The target is an HTH gntR-type domain-containing protein from an Actinomycetes bacterium.

Target sequence: MCAGQASAGYVDQVPREQLPPYLRVSADLRRKIEEGELLPGEQLPSLDRLAAEYNVSRATAQRAIKELASEGVIETRPRWGAFVAERRD

Starting antibody Fv, with VH and VL each numbered sequentially: VH: EVQLQQSGPELVKPGASVKISCKTSGYTFTSRGMYWVKQSLGKSLEWIGGNYSSNGGATYKQFFKGKATLTVDKSSSTAYMELRSLTSEDSAVYYCARPKRIKGRLKVFWGQGTSVTVSS VL: DIVMTQSQKFMSTSVGDRVSVTCKSSQNIDNALAWYQQKPGQSPKALIYSTSYRLSGVPDHFTGSGSGTDFTLTISNVQSADLAEYFCQQLQSRPRTFGGGTKLEIK

Folding the sequences together gives this model.
């Protein structure tokens, strides 16, 4: 059921202990962005470094990135990676 | 209003330590996202490091590892920077800063600065 | 560490003029550049993030441009209140290094 449930509203409704790993990663990255720990235009660590940081597979880190990109929270750029997006209302 | 209030100026001798405080007010304090900047007289701003881990770690620019220690006290909504083994090279104004999104908009809050003067 | 260079240390201008503050990075930082204003005796104030994104409350006569390694803060119709030092900062990687600053004097 994990693949069909990506949204910020869903994540807020479920205790963090019950979230699939990719949603825990995306939620933590989103929190970092909201708290100003990661700034607009900043490049996120590589998938391998994210996987290591969160102790998840590379595939899980990639899924977390795709989730954030679908929400407009980050942008992906060919050959350059993932970057914190400018927030629009 | 959100405010970051830093402790007052320090005049100290070489070899001493100082602990600079940065107290937040105006909304719910969080222990992550505070960072510190050094500005020596007539020189640019240097990023020192910041508190980015819920499990106690600060991240530092390599030069400042061993010089600076960054901590947070949640009960008093205060961040601290301790500078040890002071030399004249450490004389500067030190700022705490806190970028944060409020209603989806990024704002950056700064303390007023703390002057540290190291002289013999 | 990424070195940020502001080749003009001082610039002098008059109210109503247009001035451009330049900033160059030692490597490609894409659009990960911020601009700060620091008035005499005050803390820095963030003006622009992501090269051209003006923060809330920043007057629209401040505009940012550039990409890659070459960046410009343009101040049109300079006001006396724009007397300040201007710093760029790269946000591509930590440590988030600053430029050396450019002091703008108003005649």
């Amino acid at each position: 059921m994990c693949a069909g449930q990506a949204s910020a509203g869903y994540v807020d409704q479920v205790p963090r202990e019950q979230l699939p790993p990719y949603l825990r990663v995306s939620a933590d990255l989103r929190r970092k962005i909201e708290e100003g720990e990661l700034l607009p235009g900043e490049q996120l660590p590589s998938l391998d470094r994210l996987a290591a940081e969160y102790n998840v597979s590379r595939a899980t880190a990639q899924r977390a990135i795709k989730e954030l990109a679908s929400e407009g929270v980050i942008e992906t750029r060919p050959r350059w990676g993932a970057f914190v997006a400018e927030r629009r209302d | 209003e959100v405010q970051l209030q830093q402790s007052g100026p320090e005049l100290v001798k070489p070899g001493a330590s100082v602990k600079i405080s940065c107290k937040t007010s105006g909304y719910t304090f969080t222990s992550r996202g505070m960072y510190w900047v050094k500005q020596s007289l007539g020189k640019s701003l240097e990023w020192i490091g910041g508190n980015y881990s819920s499990n106690g770690g600060a991240t530092y620019k390599q030069f400042f590892k061993g010089k600076a220690t960054l901590t947070v006290d949640k009960s008093s909504s205060t961040a601290y920077m301790e500078l040890r083994s002071l030399t004249s090279e450490d004389s500067a104004v030190y700022y705490c800063a806190r970028p944060k999104r409020i209603k989806g908009r990024l704002k950056v809050f700064w303390g007023q600065g703390t002057s540290v003067t190291v002289s013999s | 560490d990424i070195v940020m260079t502001q080749s003009q240390k001082f610039m002098s201008t008059s109210v109503g003029d247009r001035v451009s503050v330049t900033c160059k990075s030692s490597q490609n930082i894409d659009n990960a550049l911020a601009w700060y204003q620091q008035k005499p005796g005050q803390s820095p104030k963030a003006l622009i993030y992501s090269t051209s994104y003006r923060l809330s409350g920043v007057p629209d006569h401040f505009t940012g441009s550039g990409s890659g390694t070459d960046f410009t803060l343009t101040i049109s119709n300079v006001q006396s209140a724009d007397l300040a030092e201007y710093f760029c900062q790269q946000l591509q990687s930590r440590p988030r290094t600053f430029g050396g600053g450019t002091k703008l004097e108003i005649k």

All structures and outcomes here come from computer prediction rather than measurement, and real binding may differ.

The first candidate had tryptophan in place of VH Arg101, a CDR-H3 residue that lay against the target's Ile33 and Glu34 and shared a backbone hydrogen bond with Glu34. The mutation was predicted to be harmful. No reliable binding pose emerged, so the cause was unclear.

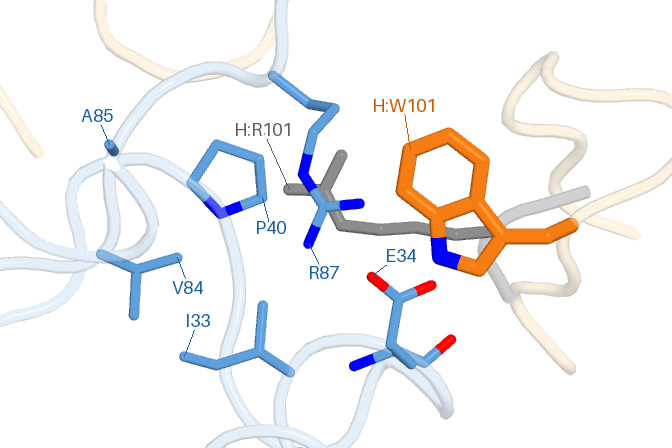
Tryptophan (orange) in place of VH Arg101 (gray), overlaid on the earlier pose near target Ile33, Glu34 and Pro40 (blue). Here and below, any dashes link polar atoms that lie close in one sampled model; some don't hold up in repeat predictions, and the text doesn't count them.

The next candidate put tyrosine in place of VH Arg32 in CDR-H1. This arginine formed a salt bridge with target Glu37, but also sat near the like charges of target Arg31 and Lys32. The prediction was that the exchange would be harmful. The complex could not be modelled with confidence, perhaps because the salt bridge was worth more than the repulsion cost.

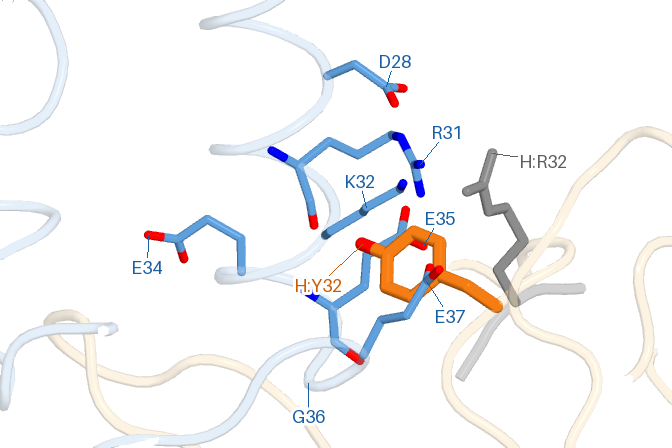
Tyrosine in place of VH Arg32, overlaid on the earlier pose near target Arg31, Lys32 and Glu37.

Leucine was then tried in place of VH Pro99, which rested on target Gly36 and Leu39. It was predicted to be harmful, and left the pose uncertain. A longer side chain may not have fitted this part of CDR-H3.

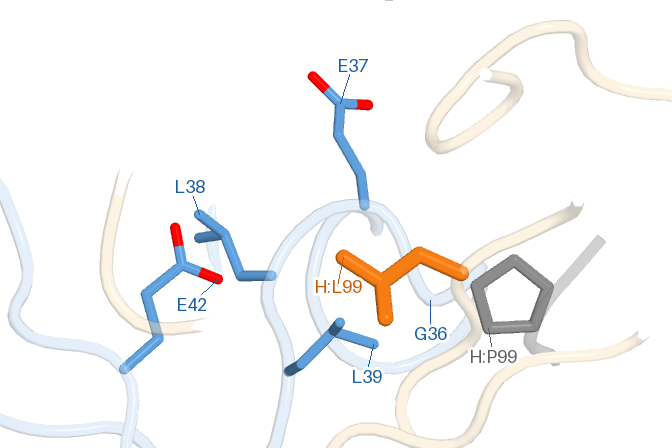
Leucine in place of VH Pro99, overlaid on the earlier pose near target Gly36 and Leu39.

Another candidate combined tryptophan in place of VH Arg101, beside target Ile33 and Glu34, with arginine in place of VL Asn31, a CDR-L1 residue that only grazed target Gly41 and Arg77. The pair was predicted to be very helpful, and this became the best design so far. The tryptophan lay against target Glu34, Pro40 and Arg87, while the arginine reached target Glu86. VL Gln92 also gained a backbone hydrogen bond to target Gln43. Since tryptophan alone had been harmful, the arginine probably mattered, although it was never tested without the tryptophan.

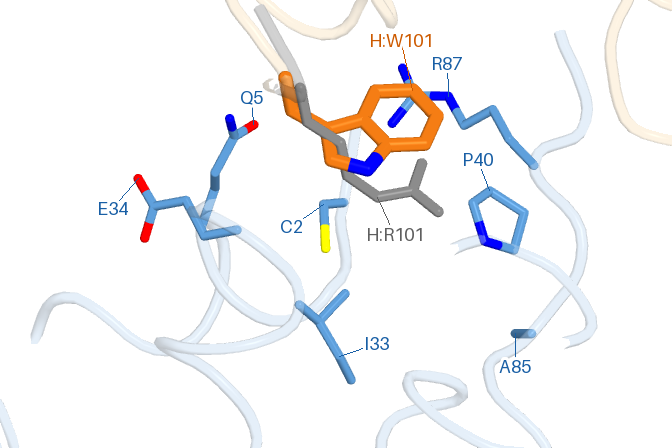
Tryptophan in place of VH Arg101, with target Ile33, Glu34, Pro40 and Arg87.

With both mutations retained, histidine was put in place of VL Arg31, the new partner of target Glu86. This was predicted to be very harmful, and no dependable pose remained. Histidine is shorter and mostly uncharged, so it probably could not engage the glutamate as arginine did.

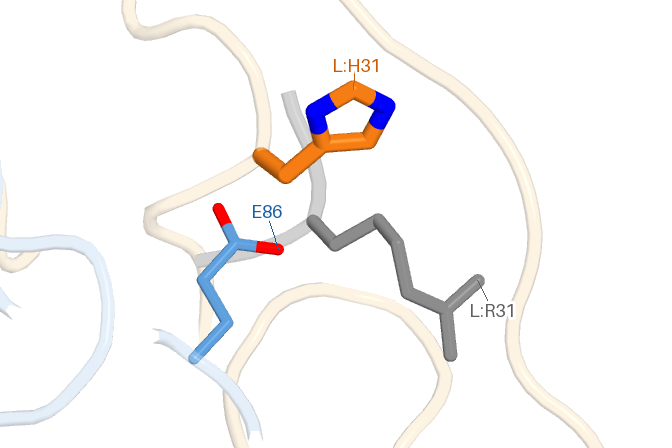
Histidine in place of VL Arg31, with target Glu86.

In CDR-L2, aspartate was tested in place of VL Tyr53, which leaned on target Arg87 and Arg88. The result was predicted to be harmful. Despite its complementary charge, the aspartate made no lasting contact, suggesting that the ring's reach and broad surface suited these arginines better.

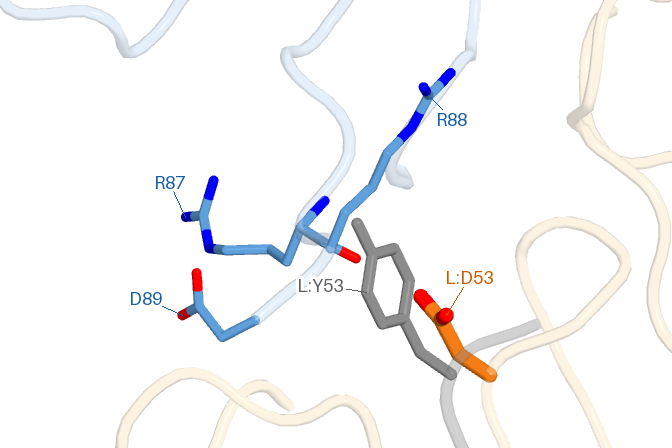
Aspartate in place of VL Tyr53, with target Arg87 and Arg88.

A CDR-H2 candidate carried phenylalanine in place of VH Tyr52 and lysine in place of VH Ser54. Both original residues made only glancing contacts, including with target Lys32 and Glu53. Together the mutations were predicted to be very harmful. No convincing pose formed, and those light contacts neither explained the loss nor singled out either mutation.

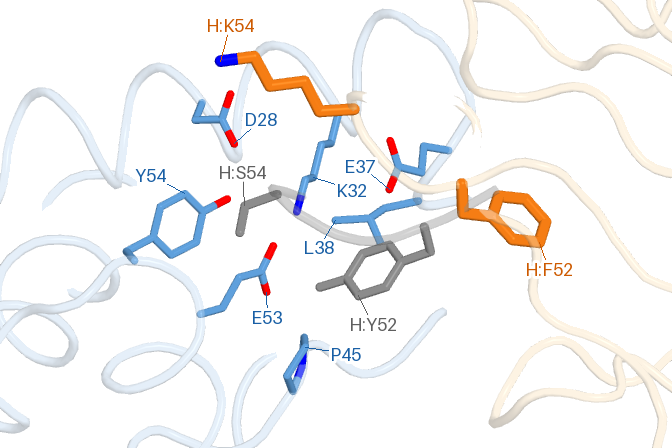
Phenylalanine in place of VH Tyr52 and lysine in place of VH Ser54, with target Lys32, Glu37 and Glu53.

Next came leucine in place of VL Gln92, a CDR-L3 residue that touched target Phe83 and bonded through its backbone to target Gln43. Predicted to be helpful, the mutation was carried into the best design so far. Leucine preserved the backbone bond and packed against target Gln43, Trp80 and Phe83. A nonpolar side chain probably suited this aromatic patch better than an amide.

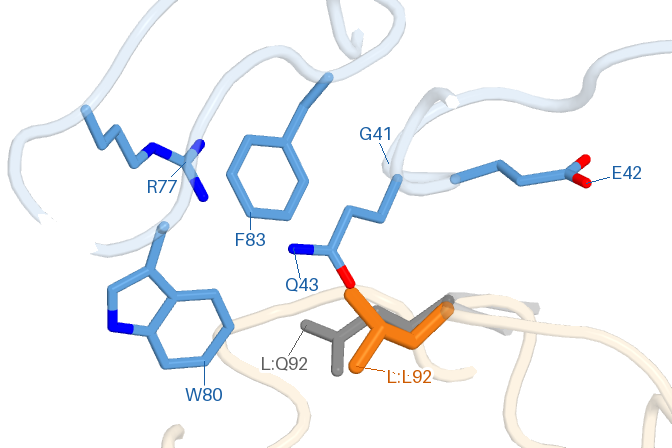
Leucine in place of VL Gln92, with target Gln43, Trp80 and Phe83.

On this background, tyrosine was again put in place of VH Arg32, which still paired with target Glu37 and lay against target Arg31. This time it was predicted to be very harmful. The tyrosine found no stable partner, and VH Arg98 lost its hydrogen bond to the backbone of target Glu35. The arginine apparently helped to anchor VH on this acidic stretch.

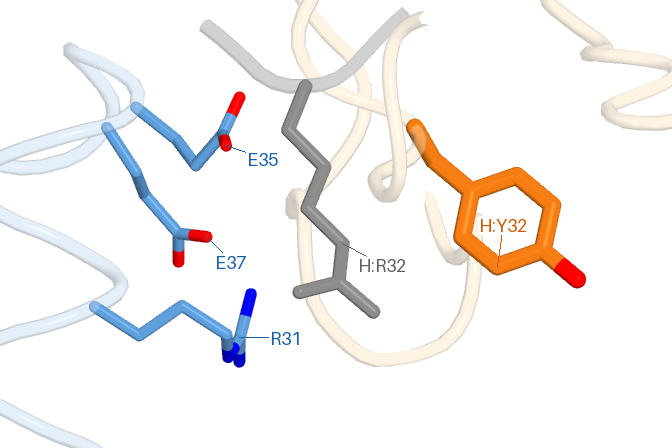
Tyrosine in place of VH Arg32, with target Arg31, Glu35 and Glu37.

Proline was tried in place of VL Asp30 in CDR-L1. The aspartate formed a salt bridge with target Arg77 and touched target Trp80, but sat near the like charge of target Glu86. The mutation was predicted to be harmless, though it gave no gain and was not kept. Proline packed on target Arg77 and Trp80, so nonpolar contact and reduced repulsion may have offset the lost salt bridge.

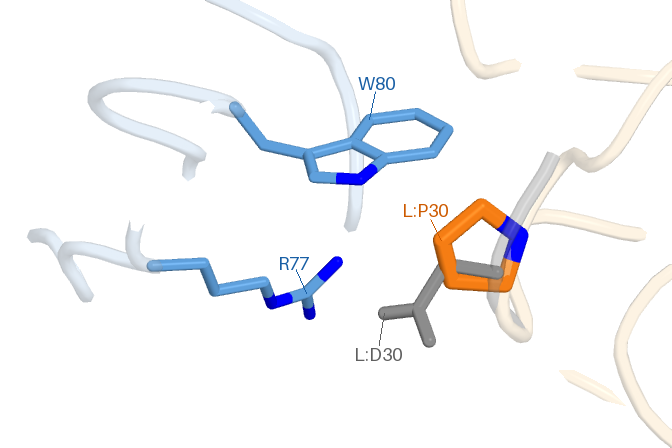
Proline in place of VL Asp30, with target Arg77 and Trp80.

Arginine in place of VH Pro99, which lay on target Leu39, was predicted to be very harmful. The antibody adopted a different pose, in which the arginine merely brushed target Gly41, Glu42 and Glu86. The original site probably could not accommodate so long and charged a residue.

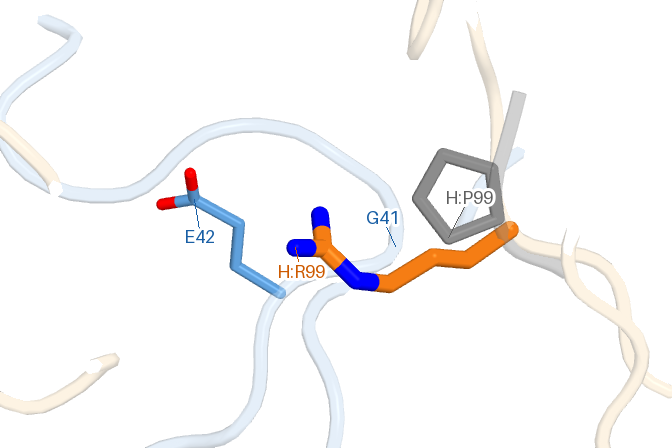
Arginine in place of VH Pro99, with the earlier binder overlaid on the new pose near target Gly41 and Glu42.

The following candidate had histidine in place of VH Pro99 and phenylalanine in place of the framework residue VL Tyr49. The original residues touched target Leu39 and Pro40, respectively. The combination was predicted to be very harmful and yielded no trustworthy pose. Histidine fitted the pattern of bulky residues faring poorly at VH position 99, but loss of the tyrosine hydroxyl could also have contributed.

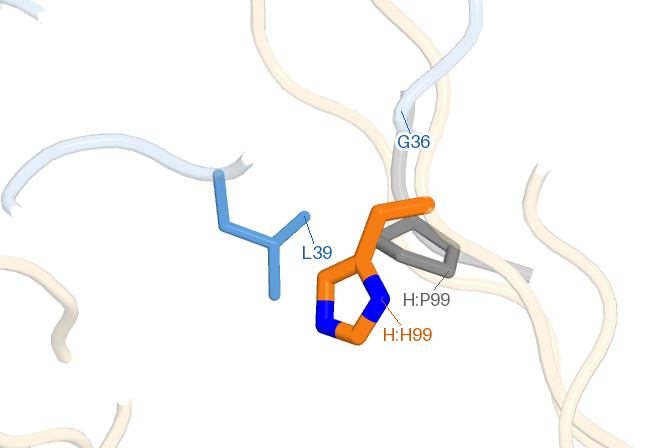
Histidine in place of VH Pro99, with target Gly36 and Leu39.

Threonine in place of VL Arg31 was paired with serine in place of VL Leu91. The arginine formed a salt bridge with target Glu86, while the leucine lightly touched the target loop from Leu39 to Glu42. This candidate was predicted to be very harmful. Threonine offered target Glu86 a hydrogen bond but no charge, and serine remained in marginal contact with the loop. The lost salt bridge was a plausible cause, although the two effects could not be separated.

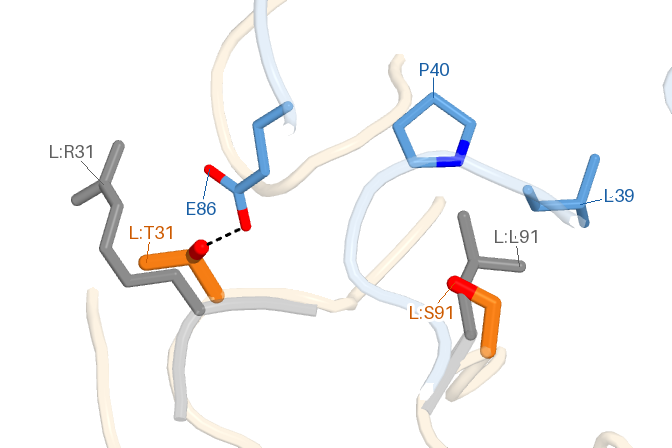
Serine in place of VL Leu91 and threonine in place of VL Arg31, with target Leu39, Pro40 and Glu86.

Phenylalanine was then put in place of VL Asp30, which still paired with target Arg77, touched target Trp80 and lay near target Glu86. The mutation was predicted to be helpful and joined the best design so far. The ring packed against target Arg77, Trp80 and Phe83, and VL Ser50 gained a hydrogen bond to the backbone of target Glu86. Proline had also removed the negative charge without benefit, so the gain probably came from fuller coverage of the aromatic patch.

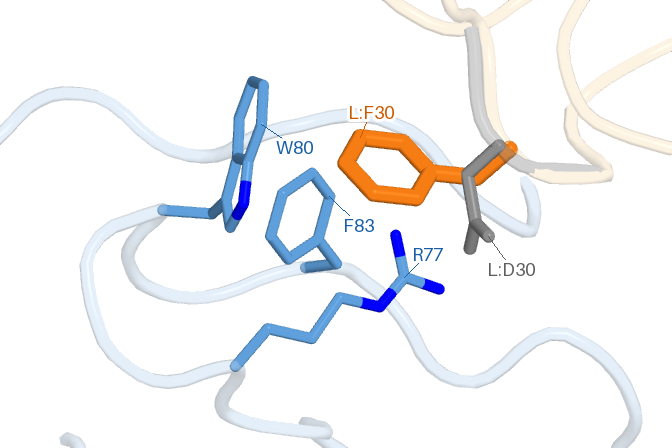
Phenylalanine in place of VL Asp30, with target Arg77, Trp80 and Phe83.

A further candidate had alanine in place of VH Pro99, on target Gly36 and Leu39, and asparagine in place of VL Ser93, which had no consistent contact. The pair was predicted to be harmless but no improvement, and was set aside. Alanine made only faint contact, while asparagine formed a hydrogen bond with target Gln43. Small size, more than the proline ring itself, seemed to be what VH position 99 required.

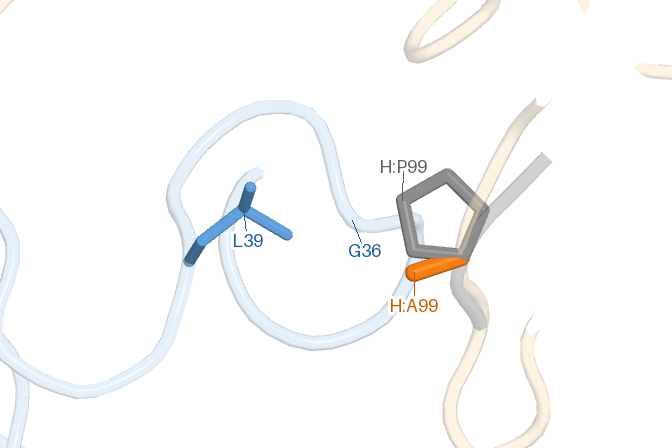
Alanine in place of VH Pro99, with target Gly36 and Leu39.

Lysine was tested in place of VL Arg94, a CDR-L3 residue that bonded to the backbone of target Glu37 and formed a salt bridge with target Glu42. The swap was predicted to be harmless, and was not adopted. Lysine reproduced both interactions, suggesting that either long, positive side chain would serve.

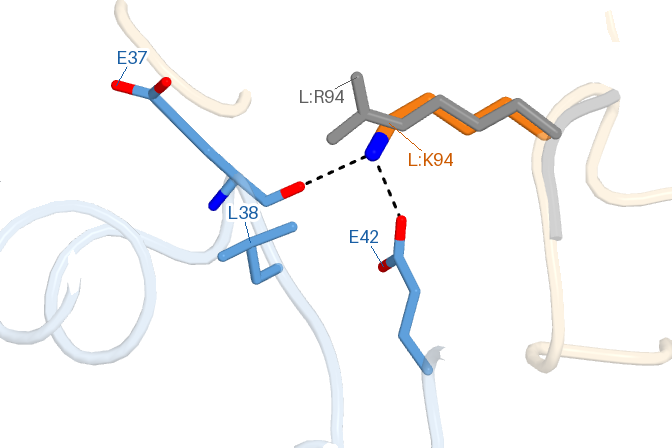
Lysine in place of VL Arg94, with target Glu37 and Glu42.

Asparagine in place of VL Ser93, which still lacked a target partner, was also tried alone. It was predicted to be harmless, with no advantage over the best design so far. The hydrogen bond to target Gln43 reappeared, but may have done little more than replace bonds to water.

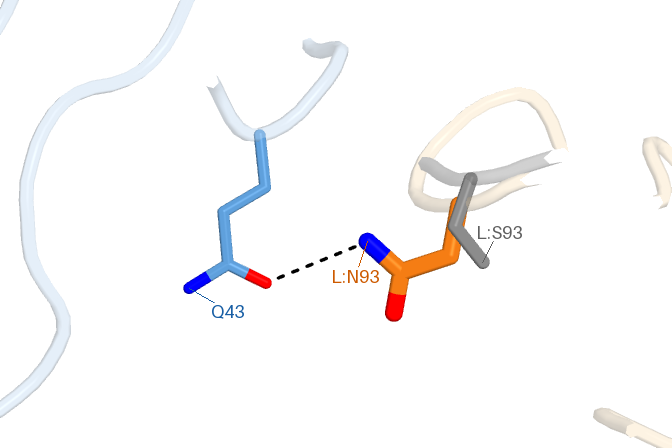
Asparagine in place of VL Ser93, with target Gln43.

Isoleucine was put in place of VL Leu92, which packed on target Gln43 and Phe83 and shared a backbone bond with Gln43. This too was predicted to be harmless without being better, so leucine stayed. Isoleucine kept the backbone bond and the contact with target Phe83, which apparently sufficed.

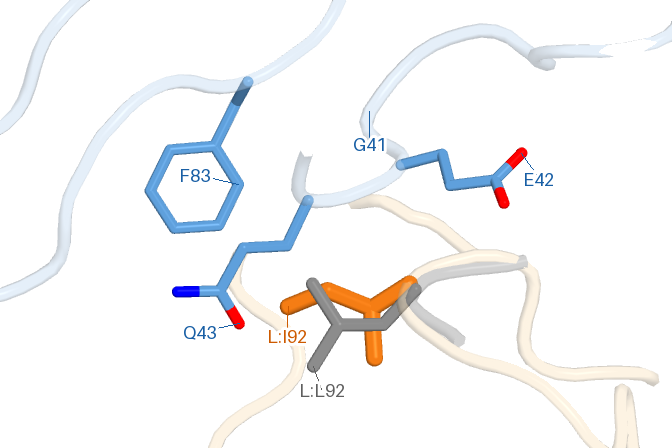
Isoleucine in place of VL Leu92, with target Gln43 and Phe83.

The best design overall carried VH Trp101 together with VL Phe30, Arg31 and Leu92. It was predicted to be far better than the starting antibody, with a confidently modelled interface.

Final sequence: VH: EVQLQQSGPELVKPGASVKISCKTSGYTFTSRGMYWVKQSLGKSLEWIGGNYSSNGGATYKQFFKGKATLTVDKSSSTAYMELRSLTSEDSAVYYCARPKWIKGRLKVFWGQGTSVTVSS VL: DIVMTQSQKFMSTSVGDRVSVTCKSSQNIFRALAWYQQKPGQSPKALIYSTSYRLSGVPDHFTGSGSGTDFTLTISNVQSADLAEYFCQQLLSRPRTFGGGTKLEIK

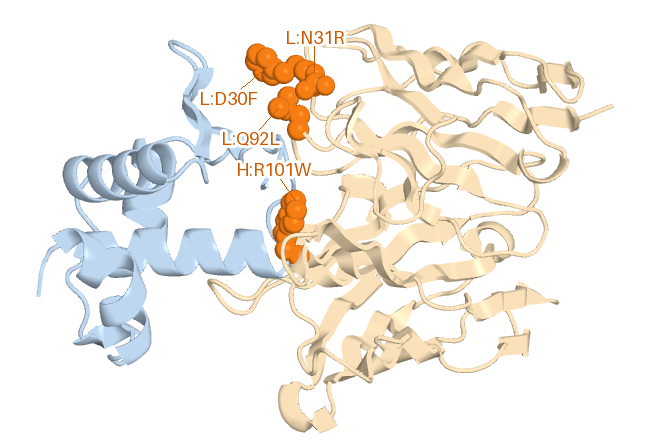
The final complex, with the target in pale blue, the antibody in pale orange and the mutated side chains as orange spheres.

Overall, the predictions favored positive side chains facing the target's glutamates: VL Arg31 at Glu86, VH Arg32 near Glu35 and Glu37, and arginine or lysine at VL position 94 by Glu42. VH Arg98, VH Lys100 and VL Arg96 added salt bridges in the final model but were never varied. The target patch of Arg77, Trp80 and Phe83 favored nonpolar packing, from an aromatic ring at VL position 30 and leucine or isoleucine at VL position 92. VH Trp101 covered target Glu34 and Pro40, but was favorable only in company with VL Arg31. The predictions argued against anything larger than proline or alanine at VH position 99, over target Gly36 and Leu39, against uncharged replacements for VH Arg32 or VL Arg31, and against trading the ring of VL Tyr53 for a short acidic side chain.